Researcher: The target is a bacterial beta-ketoacyl-ACP reductase: MLDLKNKHILVCGGSRGIGAATVKLAAKAGAQISINYRSNNSEAESLVEEVESTGGEAISIQGDISVEEDVTRIIDSAVARFGDLDGLVISAGIFEGGNLEEMSTEFWDRTMNINLKSNFMIMKAARSSLIANSGGSVVFIASTAGQRGSDVYSAYATSKGGQIIFMRSMARELAPFKIRCNCVAPGWTETDMATDTIDALGREDIVASIPLGRIGQPEDPGAATVFLLSDLAQFITGSTITVDGGFDMRG

The starting binder is a nanobody: QVQLQESGGGLVQPGGSLRLSCAASGSIFGIWVMGWYRQTPGNQRELVATIAYNGKIRYADSLKGRFTISRENAENTVYLQMNSLKPEDTAIYYCKYAQIRPFPSGSTYWGQGTQVTVSS

Structure prediction before any mutation:
Amino acid sequence: MLDLKNKHILVCGGSRGIGAATVKLAAKAGAQISINYRSNNSEAESLVEEVESTGGEAISIQGDISVEEDVTRIIDSAVARFGDLDGLVISAGIFEGGNLEEMSTEFWDRTMNINLKSNFMIMKAARSSLIANSGGSVVFIASTAGQRGSDVYSAYATSKGGQIIFMRSMARELAPFKIRCNCVAPGWTETDMATDTIDALGREDIVASIPLGRIGQPEDPGAATVFLLSDLAQFITGSTITVDGGFDMRG
Amino acid sequence: QVQLQESGGGLVQPGGSLRLSCAASGSIFGIWVMGWYRQTPGNQRELVATIAYNGKIRYADSLKGRFTISRENAENTVYLQMNSLKPEDTAIYYCKYAQIRPFPSGSTYWGQGTQVTVSS
Repeated sequence: MLDLKNKHILVCGGSRGIGAATVKLAAKAGAQISINYRSNNSEAESLVEEVESTGGEAISIQGDISVEEDVTRIIDSAVARFGDLDGLVISAGIFEGGNLEEMSTEFWDRTMNINLKSNFMIMKAARSSLIANSGGSVVFIASTAGQRGSDVYSAYATSKGGQIIFMRSMARELAPFKIRCNCVAPGWTETDMATDTIDALGREDIVASIPLGRIGQPEDPGAATVFLLSDLAQFITGSTITVDGGFDMRG
Repeated sequence: QVQLQESGGGLVQPGGSLRLSCAASGSIFGIWVMGWYRQTPGNQRELVATIAYNGKIRYADSLKGRFTISRENAENTVYLQMNSLKPEDTAIYYCKYAQIRPFPSGSTYWGQGTQVTVSS
């Protein structure tokens, strides 16, 4: 039985997409949720109201994870409300494309700062709180692009590959404290971020390419994330769960 | 790069048949979908039929039963058999090749088009 009762979970990038699906599922499993968002207050407030309408507990915390002072404040605010962290989900990120000849160093740095450096800053800020609870679970939302690379999206793919390797380093370093670290690597998934790309390539062609016959929904990687947060996954650390409907069976 | 060469179009009487061919050349690999779309003047291209690398086939609902898509495994060629043709089927028929890669990547290529004209 999947159960997160009495667990405090912080979800960075938790107000939409895969993060929001994770929030809803974790709250349904009994968790107290701190929801970090960057800019859309109304989405975050609506999500808190939704969680509370079913008897759950959540707060929203505005902050930009690419800014170190915001990261510190996000962790401190979450701990002030619900106590030390039992779990951490890093779902925030951007995805922007550009061929190599068109890509500026500023474009590259923006992607790395938001998608990768932020993960380091969040882990650094959260470490002592996770340790204080005598165990925990950290889940990074990566991507199948980080497992394979991606033309036009090399900065994005590099950032997601870096996430996977950083996760493996953290899994080894934090295991003595009973803190597990894992990735979920979604494939083609229906999010606001992905809609323009799905439409430009051809929705029906993408569907035809996926063995399970549909594009994923945010709940698909969200469910894997909630499993990894739970004690049912207590022997799983350093792993990446690919959630892509069978699209890429190598990783 | 992928290049597509369509053939088999032409003039036919109502009730007749045509078989379109699309040969793909260049960097053909991985997960792909090929298919046929058609376009009349002033309108967007509309789906006719697709076939994926794993053999999965889709048809536009209105054309199912009259049109059959198939492929030649060894030569990267897809065929559209069009039976019971009606004047409404008059259009330029385009072959499409889509290579789908792990999110967010992919490529789309179109042929030059082949005219199909159905007239009494």

Numbering is sequential along each chain, not by an antibody scheme. Where does the nanobody sit?

Modeller: Its CDR3 loop lies across the target's Phe95, Asp151, Trp188 and Phe247, and along a helical stretch from Leu201 to Ser209. Every structure here is computed, and every binding outcome is judged from those models rather than measured. Each candidate carries mutations in the nanobody and is compared with the template, the best design so far.

Researcher: Take Phe103Trp and Ser105Gly in CDR3. Phe103 touches the target's Phe95, Trp188 and Ala194; Ser105 hydrogen-bonds to its Asp151. Does this candidate bind less or more avidly?

Modeller: More avidly, by prediction, and it becomes the template. Trp103 keeps those contacts, adds the target's Gly187, Met193 and Thr197, and hydrogen-bonds to Tyr156 and, backbone to backbone, Ala145. Gly105 loses the serine's bond. The larger ring probably fills the pocket better, though the two effects aren't separated.

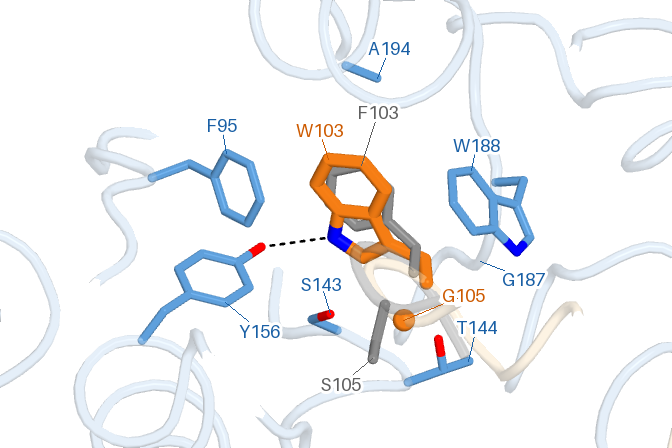
Phe103Trp and Ser105Gly near Phe95, Tyr156 and Trp188, with old side chains gray, new ones orange and target residues blue. Each close-up shows one of several predicted models, with close polar atoms joined by dashes; only those that persist from model to model count as bonds in the text.

Researcher: Rank Arg101Leu, Pro102Tyr, Trp103Gln and Pro104Glu against the template. Arg101 forms a salt bridge with the target's Asp151, Pro102 meets Phe247 and Asp248, Trp103 occupies its pocket, and Pro104 touches Phe95, Ser150 and Tyr153.

Modeller: The template is predicted to bind far more strongly. The candidate has no reliable placement. Losing a charge pair, a large ring and two stiffening prolines plausibly undoes the loop's fit.

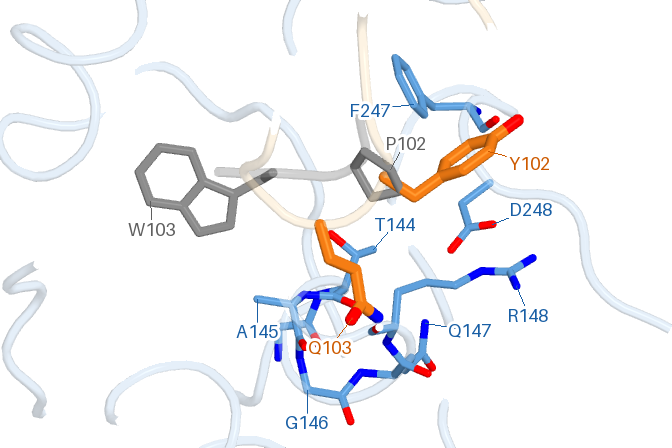
Trp103Gln and Pro102Tyr, overlaid on the template's pose, near the target's Thr144, Arg148 and Phe247.

Researcher: Do Lys56Ile, Trp103Phe, Gly106Ala and Thr108Val strengthen the hold? Lys56, in CDR2, has no steady partner. Trp103 sits in the pocket, Gly106 grazes the target's Leu201, and Thr108 hydrogen-bonds to that leucine's backbone.

Modeller: No, predicted binding weakens, and the pose is uncertain. The smaller ring may contribute, but the starting design docks with phenylalanine there, so the other mutations may matter too.

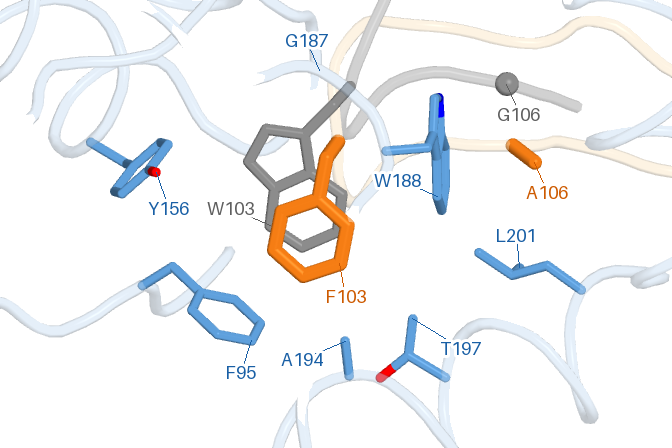
Trp103Phe and Gly106Ala near the target's Phe95, Trp188 and Leu201.

Researcher: Where does a candidate with Lys96Arg, Ile100Leu, Gly105Leu and Ser107Gly stand? Lys96 pairs with the target's Asp205, Ile100 nestles among Trp188, Leu201, Ile206 and Phe247, and the other two brush Leu201.

Modeller: Far behind the template in the prediction, with no dependable pose. Arginine keeps the charge and leucine at 100 stays hydrophobic, so altered shape or added bulk at 105 could be responsible.

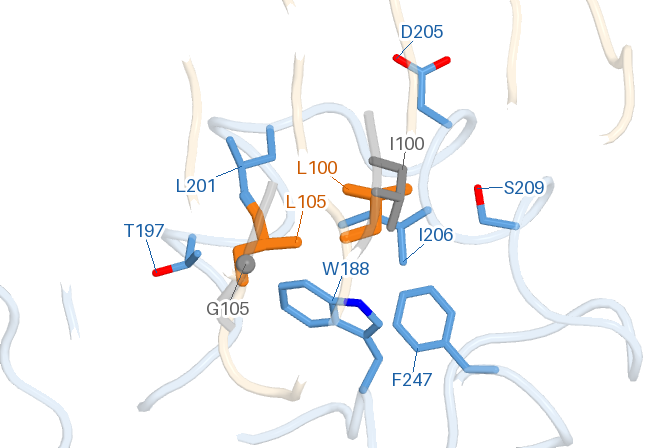
Ile100Leu and Gly105Leu near the target's Trp188, Leu201 and Phe247.

Researcher: How would binding shift with Trp32Asn, Gly105Ser, Ser107Ala and Thr108Ile? Trp32, in CDR1, has no steady contact. Gly105 and Ser107 skim the target, and Thr108 bonds to its Leu201 backbone.

Modeller: It is expected to strengthen, making this the template. The restored Ser105 hydrogen-bonds to the target's Ser150 and Asp151, and Ile108 rests against Leu201. Asn32 and Ala107 touch little or nothing. Lys56 now reaches the target's Ala208, while Trp103 loses its Ala145 bond. A hydroxyl beside polar partners and a hydrophobe beside leucine are both plausible gains.

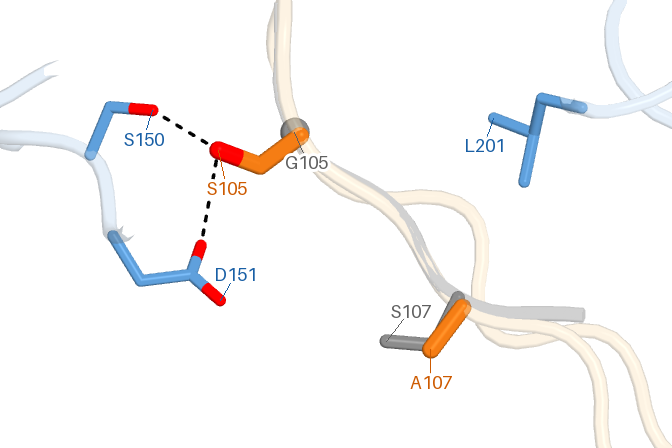
Gly105Ser and Ser107Ala near the target's Ser150, Asp151 and Leu201.

Researcher: Is binding less or more avid with Arg58Leu, Arg101Ile and Pro102Ala? Arg58, in CDR2, touches the target's Glu204. Arg101 pairs with Asp151 and bonds through backbone to Trp188, and Pro102 meets Phe247 and Asp248.

Modeller: Much less avid, as modelled, and the candidate doesn't settle into a clear position. Removing two positive charges that face acidic residues probably hurts, as may losing the proline's rigidity.

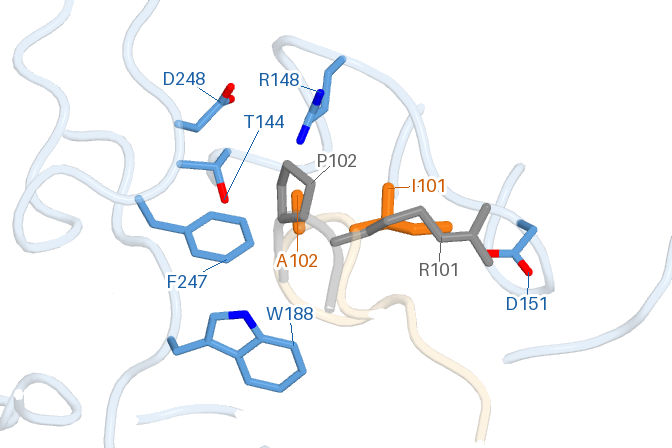
Pro102Ala and Arg101Ile near the target's Asp151, Trp188 and Phe247.

Researcher: Rank Pro104Gly with Ser105Thr against the template. Pro104 lies against the target's Phe95, Ser150 and Tyr153; Ser105 bonds to Ser150 and Asp151.

Modeller: The template is predicted to be much stronger, and the candidate's placement is unresolved. Threonine keeps a hydroxyl but adds a branch that may crowd the turn, while glycine gives up proline's contact surface and stiffness.

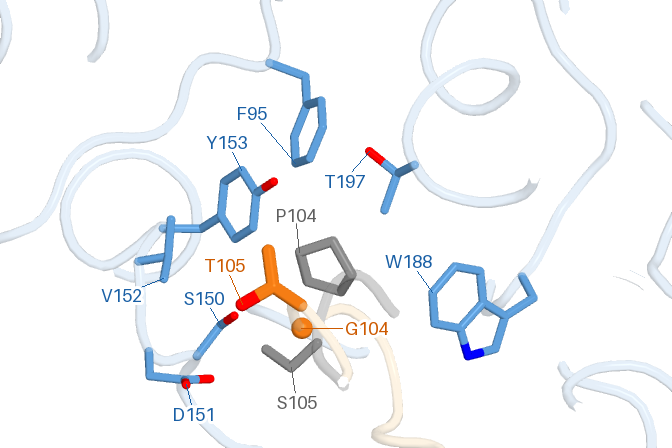
Pro104Gly and Ser105Thr, overlaid on the template's pose, near the target's Phe95, Asp151 and Tyr153.

Researcher: Do Thr50Asp, Tyr53Thr and Ser105Lys strengthen the hold? In CDR2, Thr50 grazes the target's Asp205 and Tyr53 touches Ser209. Ser105 has its two polar partners.

Modeller: No, computed binding falls sharply, with no trustworthy pose. Asp50 could repel the target's Asp205, and lysine may be too long for the serine's place, despite the acid nearby.

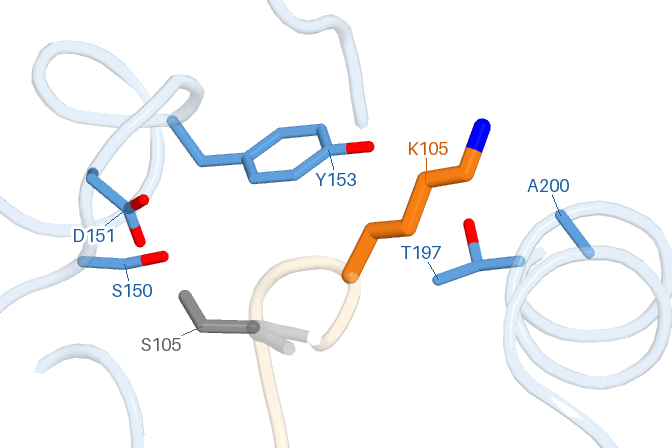
Ser105Lys, overlaid on the template's pose, near the target's Ser150, Asp151 and Tyr153.

Researcher: Where do Trp103Val and Pro104Phe leave things? Trp103 fills the pocket by the target's Trp188, and Pro104 sits against Phe95 and Tyr153.

Modeller: Far behind the template, the prediction says. The two positions roughly trade places: Phe104 takes the target's Trp188, Met193 and Ala194, while Val103 moves toward Ser150 and Tyr153. The hydrogen bonds from position 103 to Tyr156 and from Ser105 to Ser150 disappear. An aromatic ring seems to need the right position along the loop.

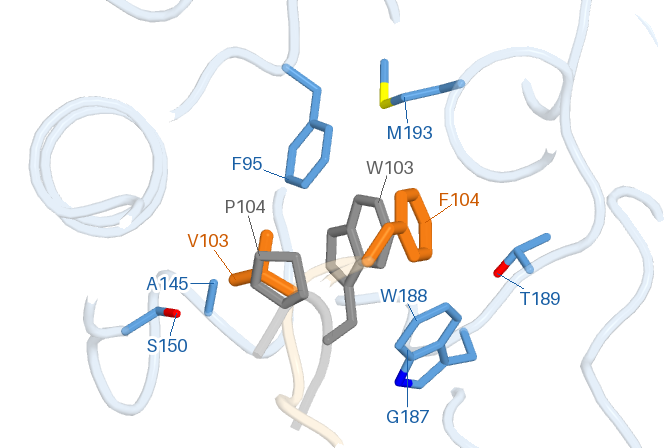
Trp103Val and Pro104Phe near the target's Phe95, Trp188 and Met193.

Researcher: How would binding shift with Tyr53Gln, Arg101Gly, Ser105Asn and Gly106Leu? Tyr53 touches the target's Ser209, Arg101 and Ser105 both engage Asp151, and Gly106 brushes Leu201.

Modeller: It is expected to weaken greatly, and no clear pose emerges. Both partners of the target's Asp151 change at once, a plausible cause, though leucine could also strain the loop at 106.

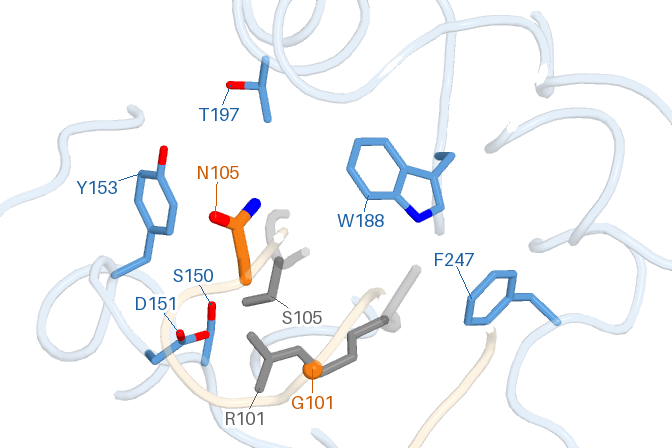
Ser105Asn and Arg101Gly, overlaid on the template's pose, near the target's Ser150, Asp151 and Trp188.

Researcher: Is binding less or more avid with Phe29Tyr, Lys56Arg and Gln99Glu? Phe29, in CDR1, has no steady partner, Lys56 touches the target's Ala208, and Gln99 grazes Leu201.

Modeller: More avid in the model, so this becomes the template. Arg56 hydrogen-bonds to the backbone of the target's Ala208, Ile210 and Pro211. Tyr29 and Glu99 gain no contacts, and Trp103 loses touch with Met193. Arginine's several donors suit the carbonyls exposed where a helix ends, making it the likeliest contributor, although it isn't tried alone.

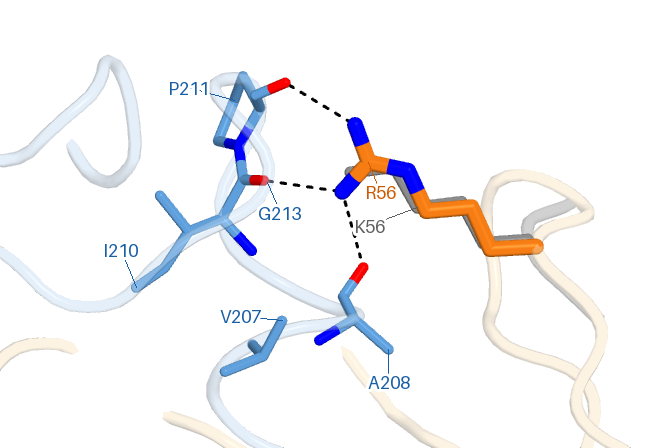
Lys56Arg near the target's Ala208, Ile210 and Pro211.

Researcher: Rank Val33Tyr with Arg56Tyr against the template. Val33, in CDR1, lies against the target's Asp205, and Arg56 makes those backbone bonds.

Modeller: The template is predicted to be far stronger. Tyr33 gains a hydrogen bond to the target's Asp205 and Arg58 a salt bridge to Glu204, but Tyr56 only skims Ala208, and Ala98 loses contact with Asp205. The gains apparently cannot replace the arginine's network, and bulk at 33 may carry its own cost.

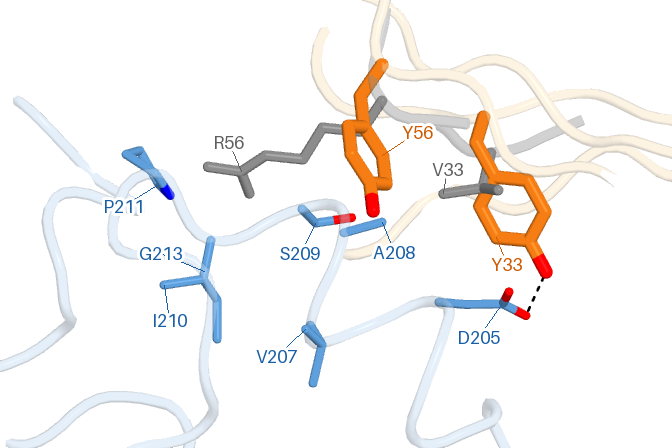
Arg56Tyr and Val33Tyr near the target's Asp205, Ala208 and Pro211.

Researcher: Do Arg56Phe, Arg58Lys, Ile100Phe and Trp103Gln strengthen the hold? The arginines meet the target's Ala208 and Glu204 respectively, Ile100 sits by Ile206 and Phe247, and Trp103 by Phe95 and Trp188.

Modeller: No, modelled binding drops steeply and the placement is unreliable. Phenylalanine cannot donate hydrogen bonds at 56 and may crowd position 100, while glutamine probably underfills the pocket.

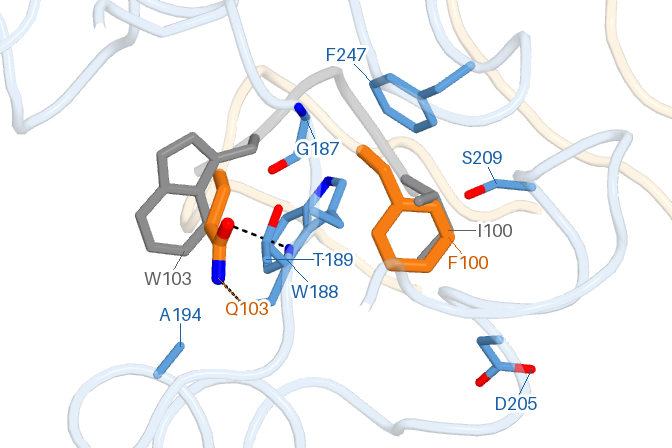
Trp103Gln and Ile100Phe near the target's Trp188, Asp205 and Phe247.

Researcher: Where does a candidate with Arg58Ser, Glu99Asp and Ile108Tyr stand? Arg58 touches the target's Glu204, Glu99 grazes Leu201, and Ile108 rests against it.

Modeller: Far behind the template by prediction, without a credible pose. Lost charge at 58 or a bulky ring at 108 could contribute, but the contacts don't settle which.

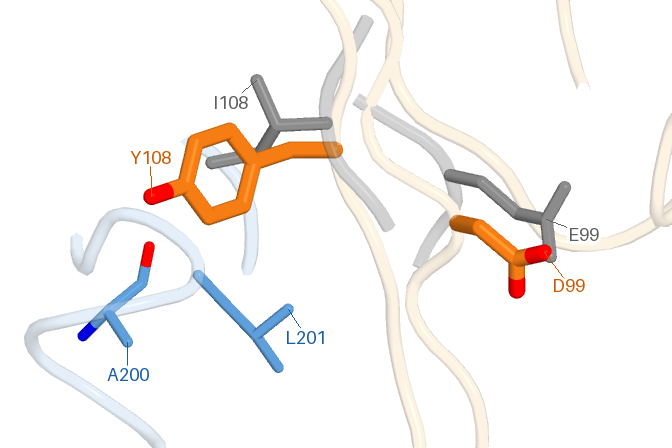
Ile108Tyr and Glu99Asp near the target's Ala200 and Leu201.

Researcher: Which design is best overall?

Modeller: The template carrying Phe29Tyr, Trp32Asn, Lys56Arg, Gln99Glu, Phe103Trp, Ser107Ala and Thr108Ile. It is predicted to bind far better than the start, with moderate confidence in its interface. Its sequence is: QVQLQESGGGLVQPGGSLRLSCAASGSIYGINVMGWYRQTPGNQRELVATIAYNGRIRYADSLKGRFTISRENAENTVYLQMNSLKPEDTAIYYCKYAEIRPWPSGAIYWGQGTQVTVSS

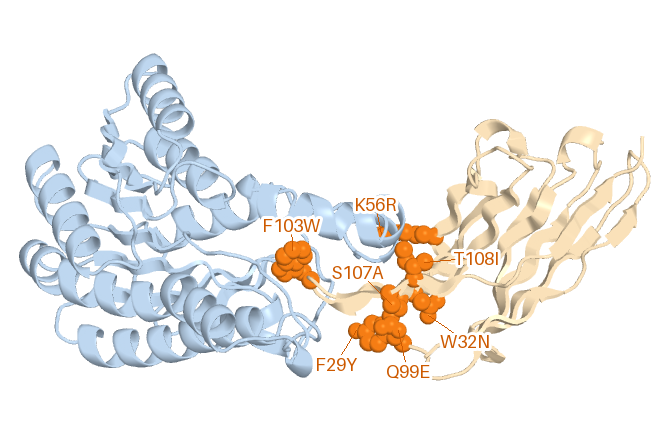
The whole final complex, with the target pale blue, the nanobody pale orange and side chains that differ from the start as orange spheres.

Researcher: What does this target want from a binder?

Modeller: The predictions favor a CDR3 with tryptophan at 103 between the target's Phe95 and Trp188, flanked by prolines, and isoleucines at 100 and 108 against its Leu201. They favor a small hydroxyl at 105 for the target's Ser150 and Asp151, and arginine at 56 for the backbone around Ala208. Positive residues at 58, 96 and 101 suit the acidic surroundings, although the best model retains a salt bridge only from Lys96 to the target's Asp205.

They disfavor shrinking or shifting the ring at 103, replacing the prolines or arginines, and putting anything larger than serine at 105. Since mutations always come in groups, each preference remains an inference.